# A nanobody against a rhodanese domain-containing protein

An arginine on a loop of the target, flanked by a proline and a valine, is the landmark of this site: the starting nanobody touches it from both its framework and its binding loops. The target is a rhodanese domain-containing protein from Odontellaceae, and the sequence may represent a single domain. All structures and binding effects here are computed, not measured, and may be mistaken.

Target sequence: MDLSSKEEVRKAASDPRVVFIDVRSHEEVSLKSLKRPYIHAPCVVTECNRLEEEGEKLVPEKDVPIVLFCRSGRRASKAKEVLQGMGYTNIFNAGGITDLDHLFED

Starting nanobody (VHH, 112 residues): EVQLVESGGGLVQAGGSLRLSCVASGITISNNQLAWYRQPPGNERDWVATIAGDRTAYADSVKGRFTVSRDNAKNTLYLQMNSLEPEDTATYYCWDLNNVIWGQGTLVTVSS

Numbering runs sequentially along each chain and follows no antibody scheme. The landmark is target R17. Binder Q33, in CDR1, hydrogen-bonds to the backbone of target P16, R17 and V18, and CDR2 lies against the same loop. CDR3 covers target V19, P37, I39, K57, L58 and P60, while the framework aromatics Y37, W47 and W102 reach target R17, P60 and E61.

Every change is made in the binder. Each mutant is built from and compared with the parent, meaning the best design up to that point.

## CDR3 and the neighboring loop contacts

Given L97Y, the mutant is expected to fall far short of the parent in binding the target. Binder L97, in CDR3, rests on the strand residues V19 and I39 of the target, a natural match of aliphatic side chains. Tyrosine brings a flat ring and a hydroxyl to that patch. The mutant has no reliable bound structure, so there are no new contacts to explain the loss in this parent.

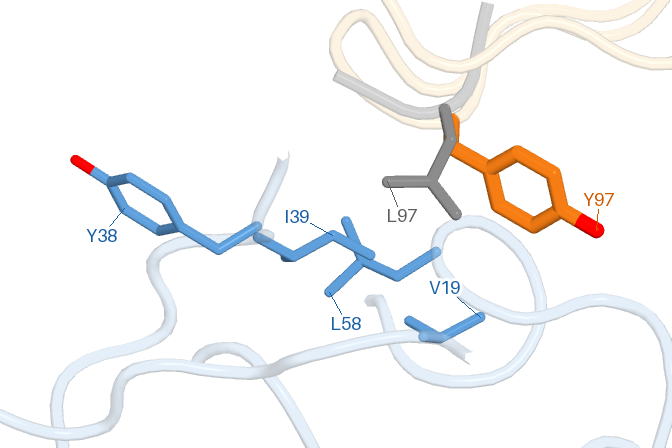
L97Y beside target V19, Y38, I39 and L58, with the old side chain in gray, the new one in orange and target residues in blue. Each close-up shows one of several predicted models, with close polar atoms joined by dashes; some don't hold up in repeat predictions, and the text doesn't count them.

The A57Y+L97M mutant's predicted grip on the target is much looser than before. In the parent, binder A57 in CDR2 touches target P16, and L97 touches target V19 and I39. The pair puts a large ring in place of a methyl group and a flexible chain in place of a branched one. No dependable complex emerges, and either change could be responsible.

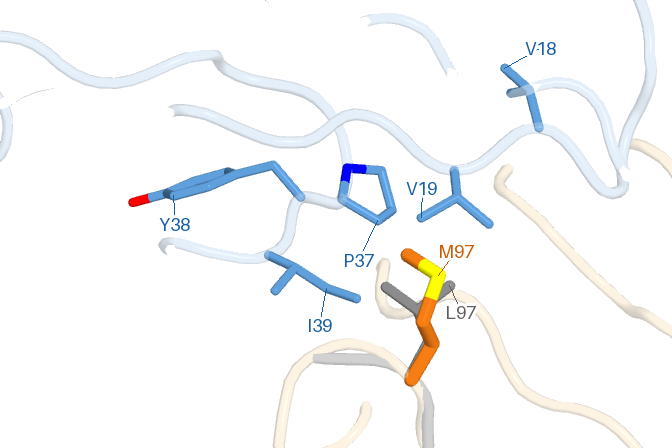
L97M, overlaid on the parent's pose, near target V19, P37, Y38 and I39.

What Q33F+V100D produces is far weaker predicted binding. Phenylalanine cannot make the hydrogen bonds that binder Q33 forms with the backbone of target P16, R17 and V18. Aspartate puts a charge where binder V100, in CDR3, lies against target K57 and L58. Both are plausible costs, but the model cannot place this mutant with confidence and their effects remain entangled.

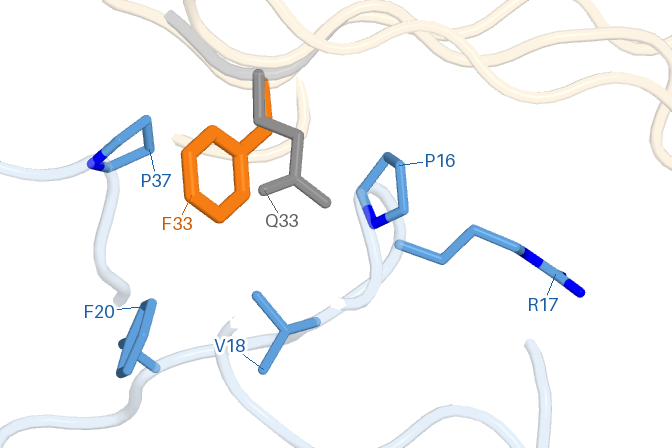
Q33F, overlaid on the parent's pose, near target P16, R17, V18 and P37.

Taken on its own, N98F appears in the prediction to disfavor binding strongly. Binder N98, in CDR3, leans on target P37. Aromatic rings often stack well on proline, yet this mutant yields no credible complex. The position may need a polar or less bulky side chain.

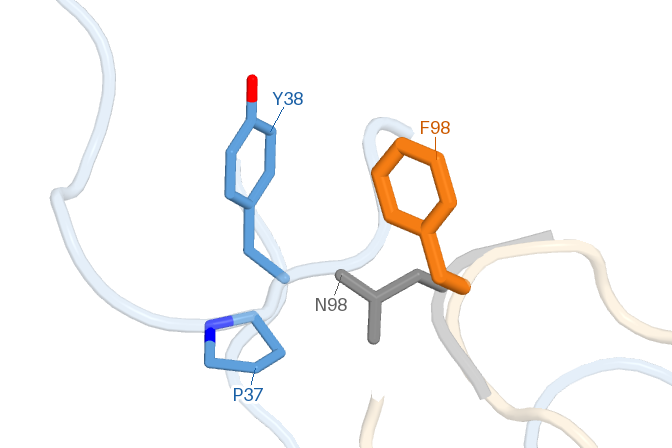
N98F next to target P37 and Y38.

With V100P, the mutant is expected to trail the parent by a wide margin, and its placement is uncertain. Proline is largely nonpolar, but it restricts the backbone and lacks an amide hydrogen. It may distort the stretch of CDR3 that holds binder V100 against target K57 and L58. The starting design remains the parent.

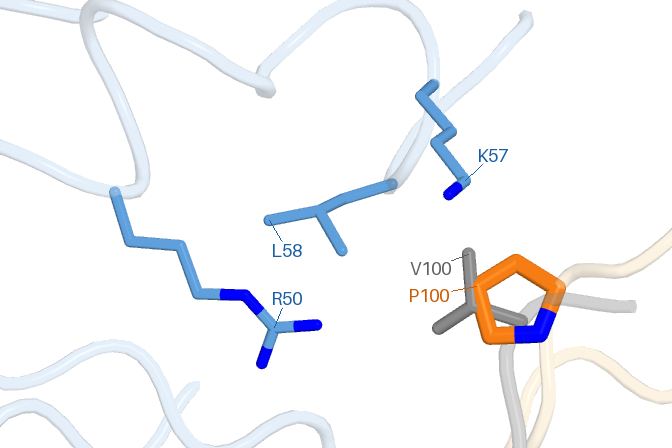
V100P, overlaid on the parent's pose, near target R50, K57 and L58.

## Around target R36 and P37

The R55K+N98Q mutant's modelled hold on the target is tighter than the parent's. Binder R55, in CDR2, hydrogen-bonds to the backbone of target S14 and touches P16, but it also sits close to the like charge of target R36. Lysine keeps both useful contacts and, though still positive, no longer makes that close approach. Binder Q98 stays on target P37 with a slightly longer amide side chain, and binder Q33 gains a hydrogen bond to target R36.

Reduced repulsion is a reasonable explanation, although neither change is tested alone. Both are carried forward in the new parent.

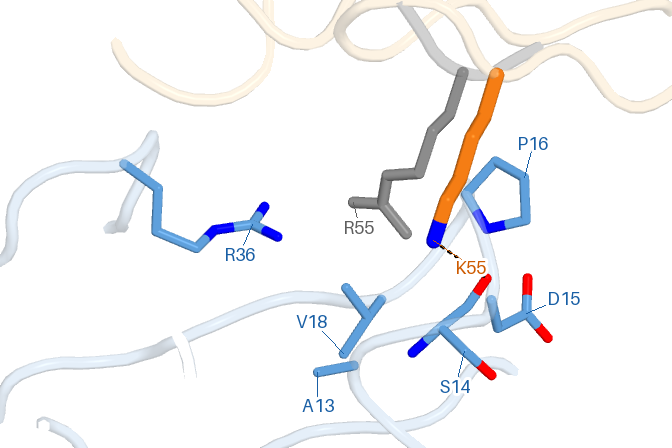
R55K with target S14, P16 and R36 among the surrounding residues.

## The hydrophobic patches and the R17 loop

What L97Y produces in the R55K+N98Q parent is much weaker predicted binding. Binder L97 now touches target Y38 as well as V19 and I39. The tyrosine mutant again has no trustworthy pose, which suggests that the ring is not readily accommodated as this parent sits on the target.

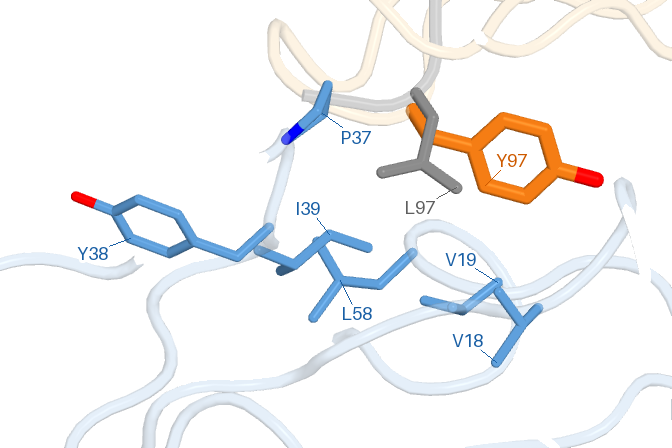
L97Y among target V19, P37, Y38 and I39.

Taken as a pair, N31M+T50Q appears to disfavor binding heavily in the model. Binder N31, in CDR1, only grazes target P37, whereas binder T50, in CDR2, rests against target R17. The more direct contact makes the longer glutamine a natural suspect. With two changes and no reliable complex, however, the loss cannot be assigned.

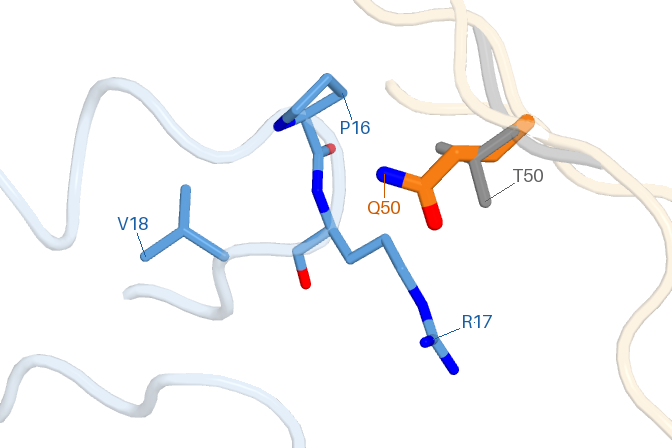
T50Q, overlaid on the parent's pose, near target P16, R17 and V18.

Given W95Q, the mutant is expected to bind far less well than the parent. Binder W95, in CDR3, lies against target P60, and an indole offers a broad, flat face for a proline ring. Glutamine is smaller and polar, and the mutant has no settled position on the target. Losing that aromatic surface is the likely cost.

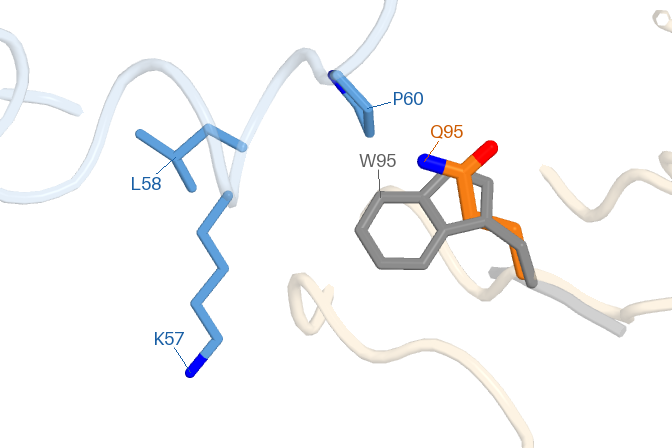
W95Q near target K57, L58 and P60.

## CDR2 and CDR1 beside the proline loops

The A52Y mutant's computed grip on the target is tighter than before. Binder A52, in CDR2, makes only marginal contact with target P16, while tyrosine reaches across to target R36 and P37. An aromatic ring suits both the flat charged end of an arginine and the ring of a proline. This added packing seems to outweigh the loss of the hydrogen bond from binder Q33 to the backbone of target R17. A52Y joins R55K+N98Q in the parent.

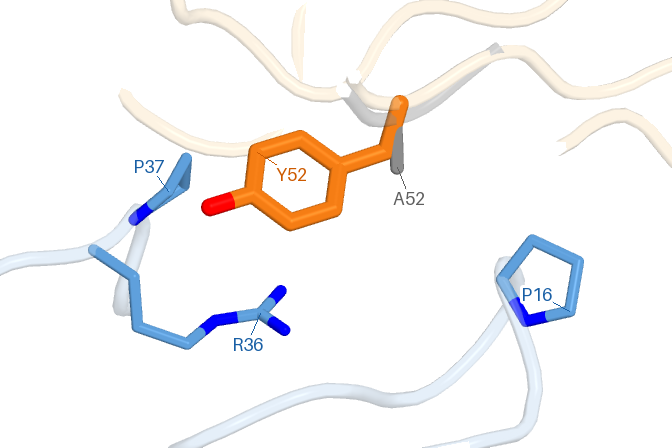
A52Y beside target P16, R36 and P37.

What N32R produces is essentially unaltered predicted binding. Binder position 32, in CDR1, just brushes target P37 as either asparagine or arginine. The added length and charge find no new partner, and the change is not kept.

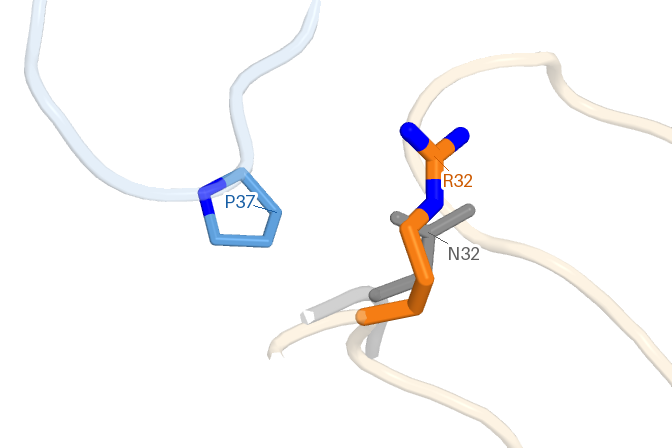
N32R near target P37.

On its own, N31K appears to be about neutral for predicted binding. Lysine, like the asparagine it replaces, scarcely reaches target P37. Binder positions 31 and 32 both seem to lie at the rim of the interface, where a positive side chain matters little. The parent stays the same.

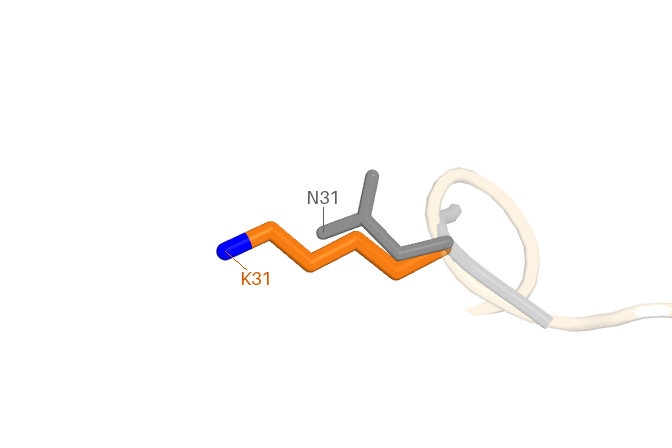
N31K, with no target residue close enough to be drawn.

With A57K, the mutant is expected to fall well below the parent in binding. Binder A57 is now only in light contact with target P16 and R17, but a light contact need not mean spare room. Lysine adds length and brings a positive charge toward target R17. Crowding or repulsion could explain why no convincing complex forms.

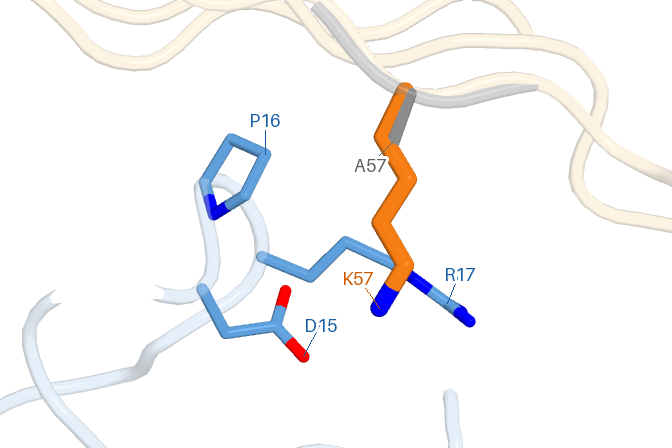
A57K, overlaid on the parent's pose, near target D15, P16 and R17.

The Y52D mutant's predicted grip is looser than the parent's. Aspartate forms a salt bridge with target R36 and touches P16, but gives up the ring's packing on R36 and P37. More distant contacts also disappear: binder W47 with target E61, binder L97 with target Y38, and binder W102 with target P60. The binder may shift as a whole, and an exposed salt bridge apparently does not repay those losses.

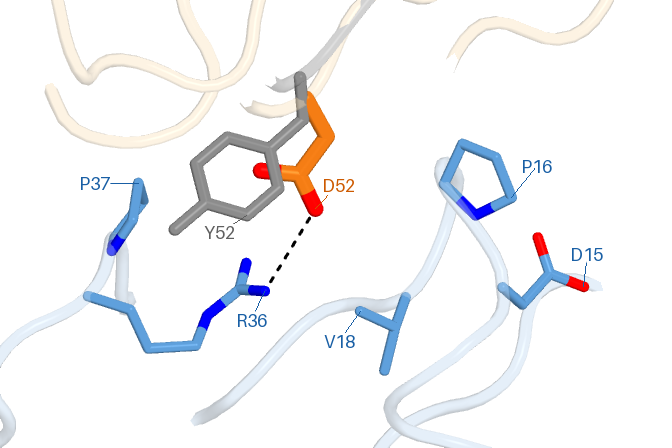
Y52D near target P16, R36 and P37.

What Y52W produces is far weaker modelled binding. Tryptophan still lies on target R36 and P37, while binder K55 loses contact with target P16. The larger ring may displace its CDR2 neighbor, but the contacts do not fully account for so large a drop. Tyrosine is retained.

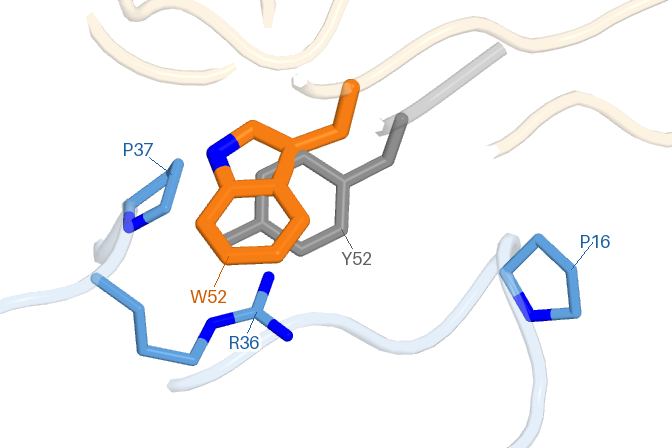
Y52W beside target P16, R36 and P37.

## The helix contact and the R17 loop

Taken alone, V100G appears strongly unfavorable for computed binding. In this parent binder V100 rests on L58 in the target's helix, whereas glycine hardly reaches target K57 or L58. Removing the side chain takes away nonpolar surface and probably loosens CDR3. Together with the proline result, this suggests that the position needs both a hydrophobic side chain and a suitable backbone shape.

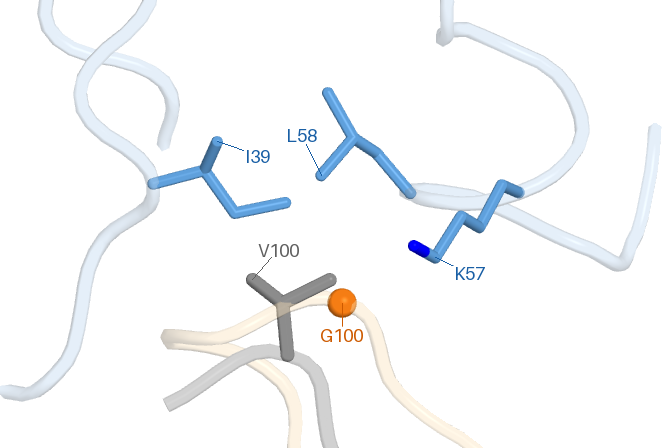
V100G near target I39, K57 and L58.

Given T50E, the mutant is expected to lag far behind the parent. Binder T50 touches target R17, so glutamate might seem to offer a salt bridge, but no reliable complex is obtained. Glutamate is longer than threonine, as is the glutamine in the earlier double mutant. A compact side chain may matter more here than a complementary charge.

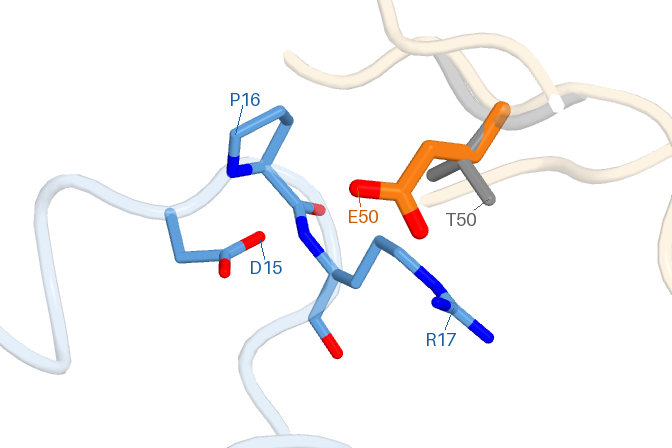
T50E, overlaid on the parent's pose, near target D15, P16 and R17.

The A57P mutant's predicted hold on the target is much looser than before, and its pose is unresolved. Proline adds little bulk beside target P16 and R17, but it may disturb the binder's backbone at the end of CDR2. Neither lysine nor proline, nor tyrosine as part of a pair, has proved a workable substitute for this alanine.

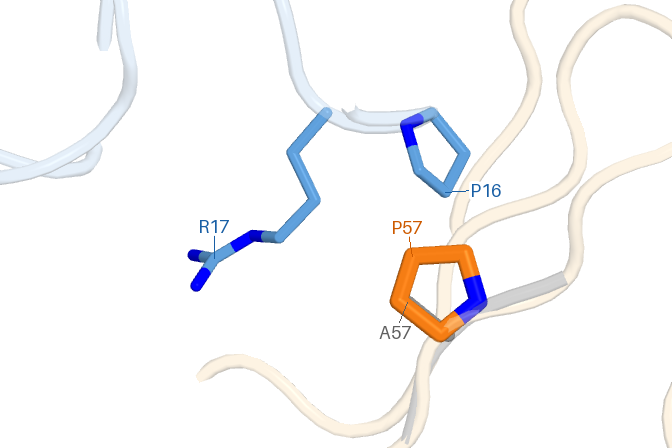
A57P, overlaid on the parent's pose, near target P16 and R17.

## CDR3 at target V19

What L97Y produces in the A52Y+R55K+N98Q parent is tighter predicted binding. Binder L97 touches target V19, P37, Y38 and I39. Tyrosine keeps V19, leaves the others and reaches target R17, whose side chain is a good partner for an aromatic ring. Binder T50 also gains contact with target P16, and binder Q98 forms a hydrogen bond to the backbone of target Y38. The change is carried forward.

The same change is strongly unfavorable in the predictions for both earlier parents, and the more recent of those differs from this one only by A52Y. Binder Y52 may therefore position or steady the nanobody so that the ring at 97 can be accommodated.

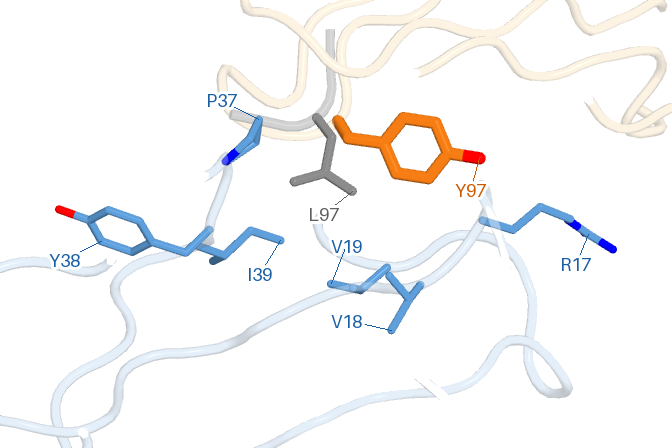
L97Y among target R17, V19, P37, Y38 and I39.

## The resulting design

The best design overall is A52Y+R55K+L97Y+N98Q. It is predicted to bind far better than the starting nanobody, and its interface is modelled with confidence.

Final sequence: EVQLVESGGGLVQAGGSLRLSCVASGITISNNQLAWYRQPPGNERDWVATIYGDKTAYADSVKGRFTVSRDNAKNTLYLQMNSLEPEDTATYYCWDYQNVIWGQGTLVTVSS

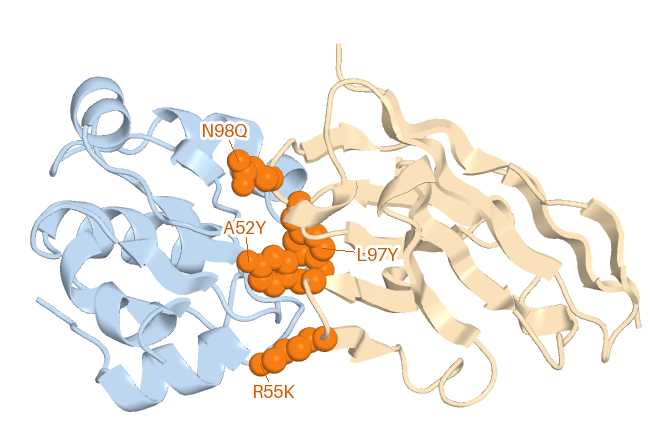
The whole final complex, with the target in pale blue, the binder in pale orange and the side chains that differ from the start as orange spheres.

## What the target wants from a binder

The predictions favor aromatic rings against the target's prolines and arginines, at particular positions. Binder Y52 covers target R36 and P37, binder W47 meets target R17, and binder W95 and W102 meet target P60, with binder Y37 on neighboring E61. Tyrosine at binder position 97 spans target R17 and V19, but is favored only with Y52 present; otherwise leucine is preferred. Binder V100 supplies a compact hydrophobic contact with target I39, K57 and L58.

Neutral amides provide the hydrogen bonds. Binder Q33 engages the backbone of target P16 and V18 as well as R36, and binder Q98 engages the backbone of target Y38. Lysine at binder position 55 is favored over arginine, at least in combination with Q98. Beside target P16 and R17, the small binder residues T50 and A57 are best kept, while binder positions 31 and 32 each tolerate a positive residue without benefit.

The predictions argue against proline at binder positions 57 and 100, lysine at 57, glycine at 100, glutamine at 95, phenylalanine at 98 and tryptophan at 52. They also disfavor acidic residues at 50 and 52, despite the nearby target arginines. On this surface, the modelled gains follow close packing more than charge pairing.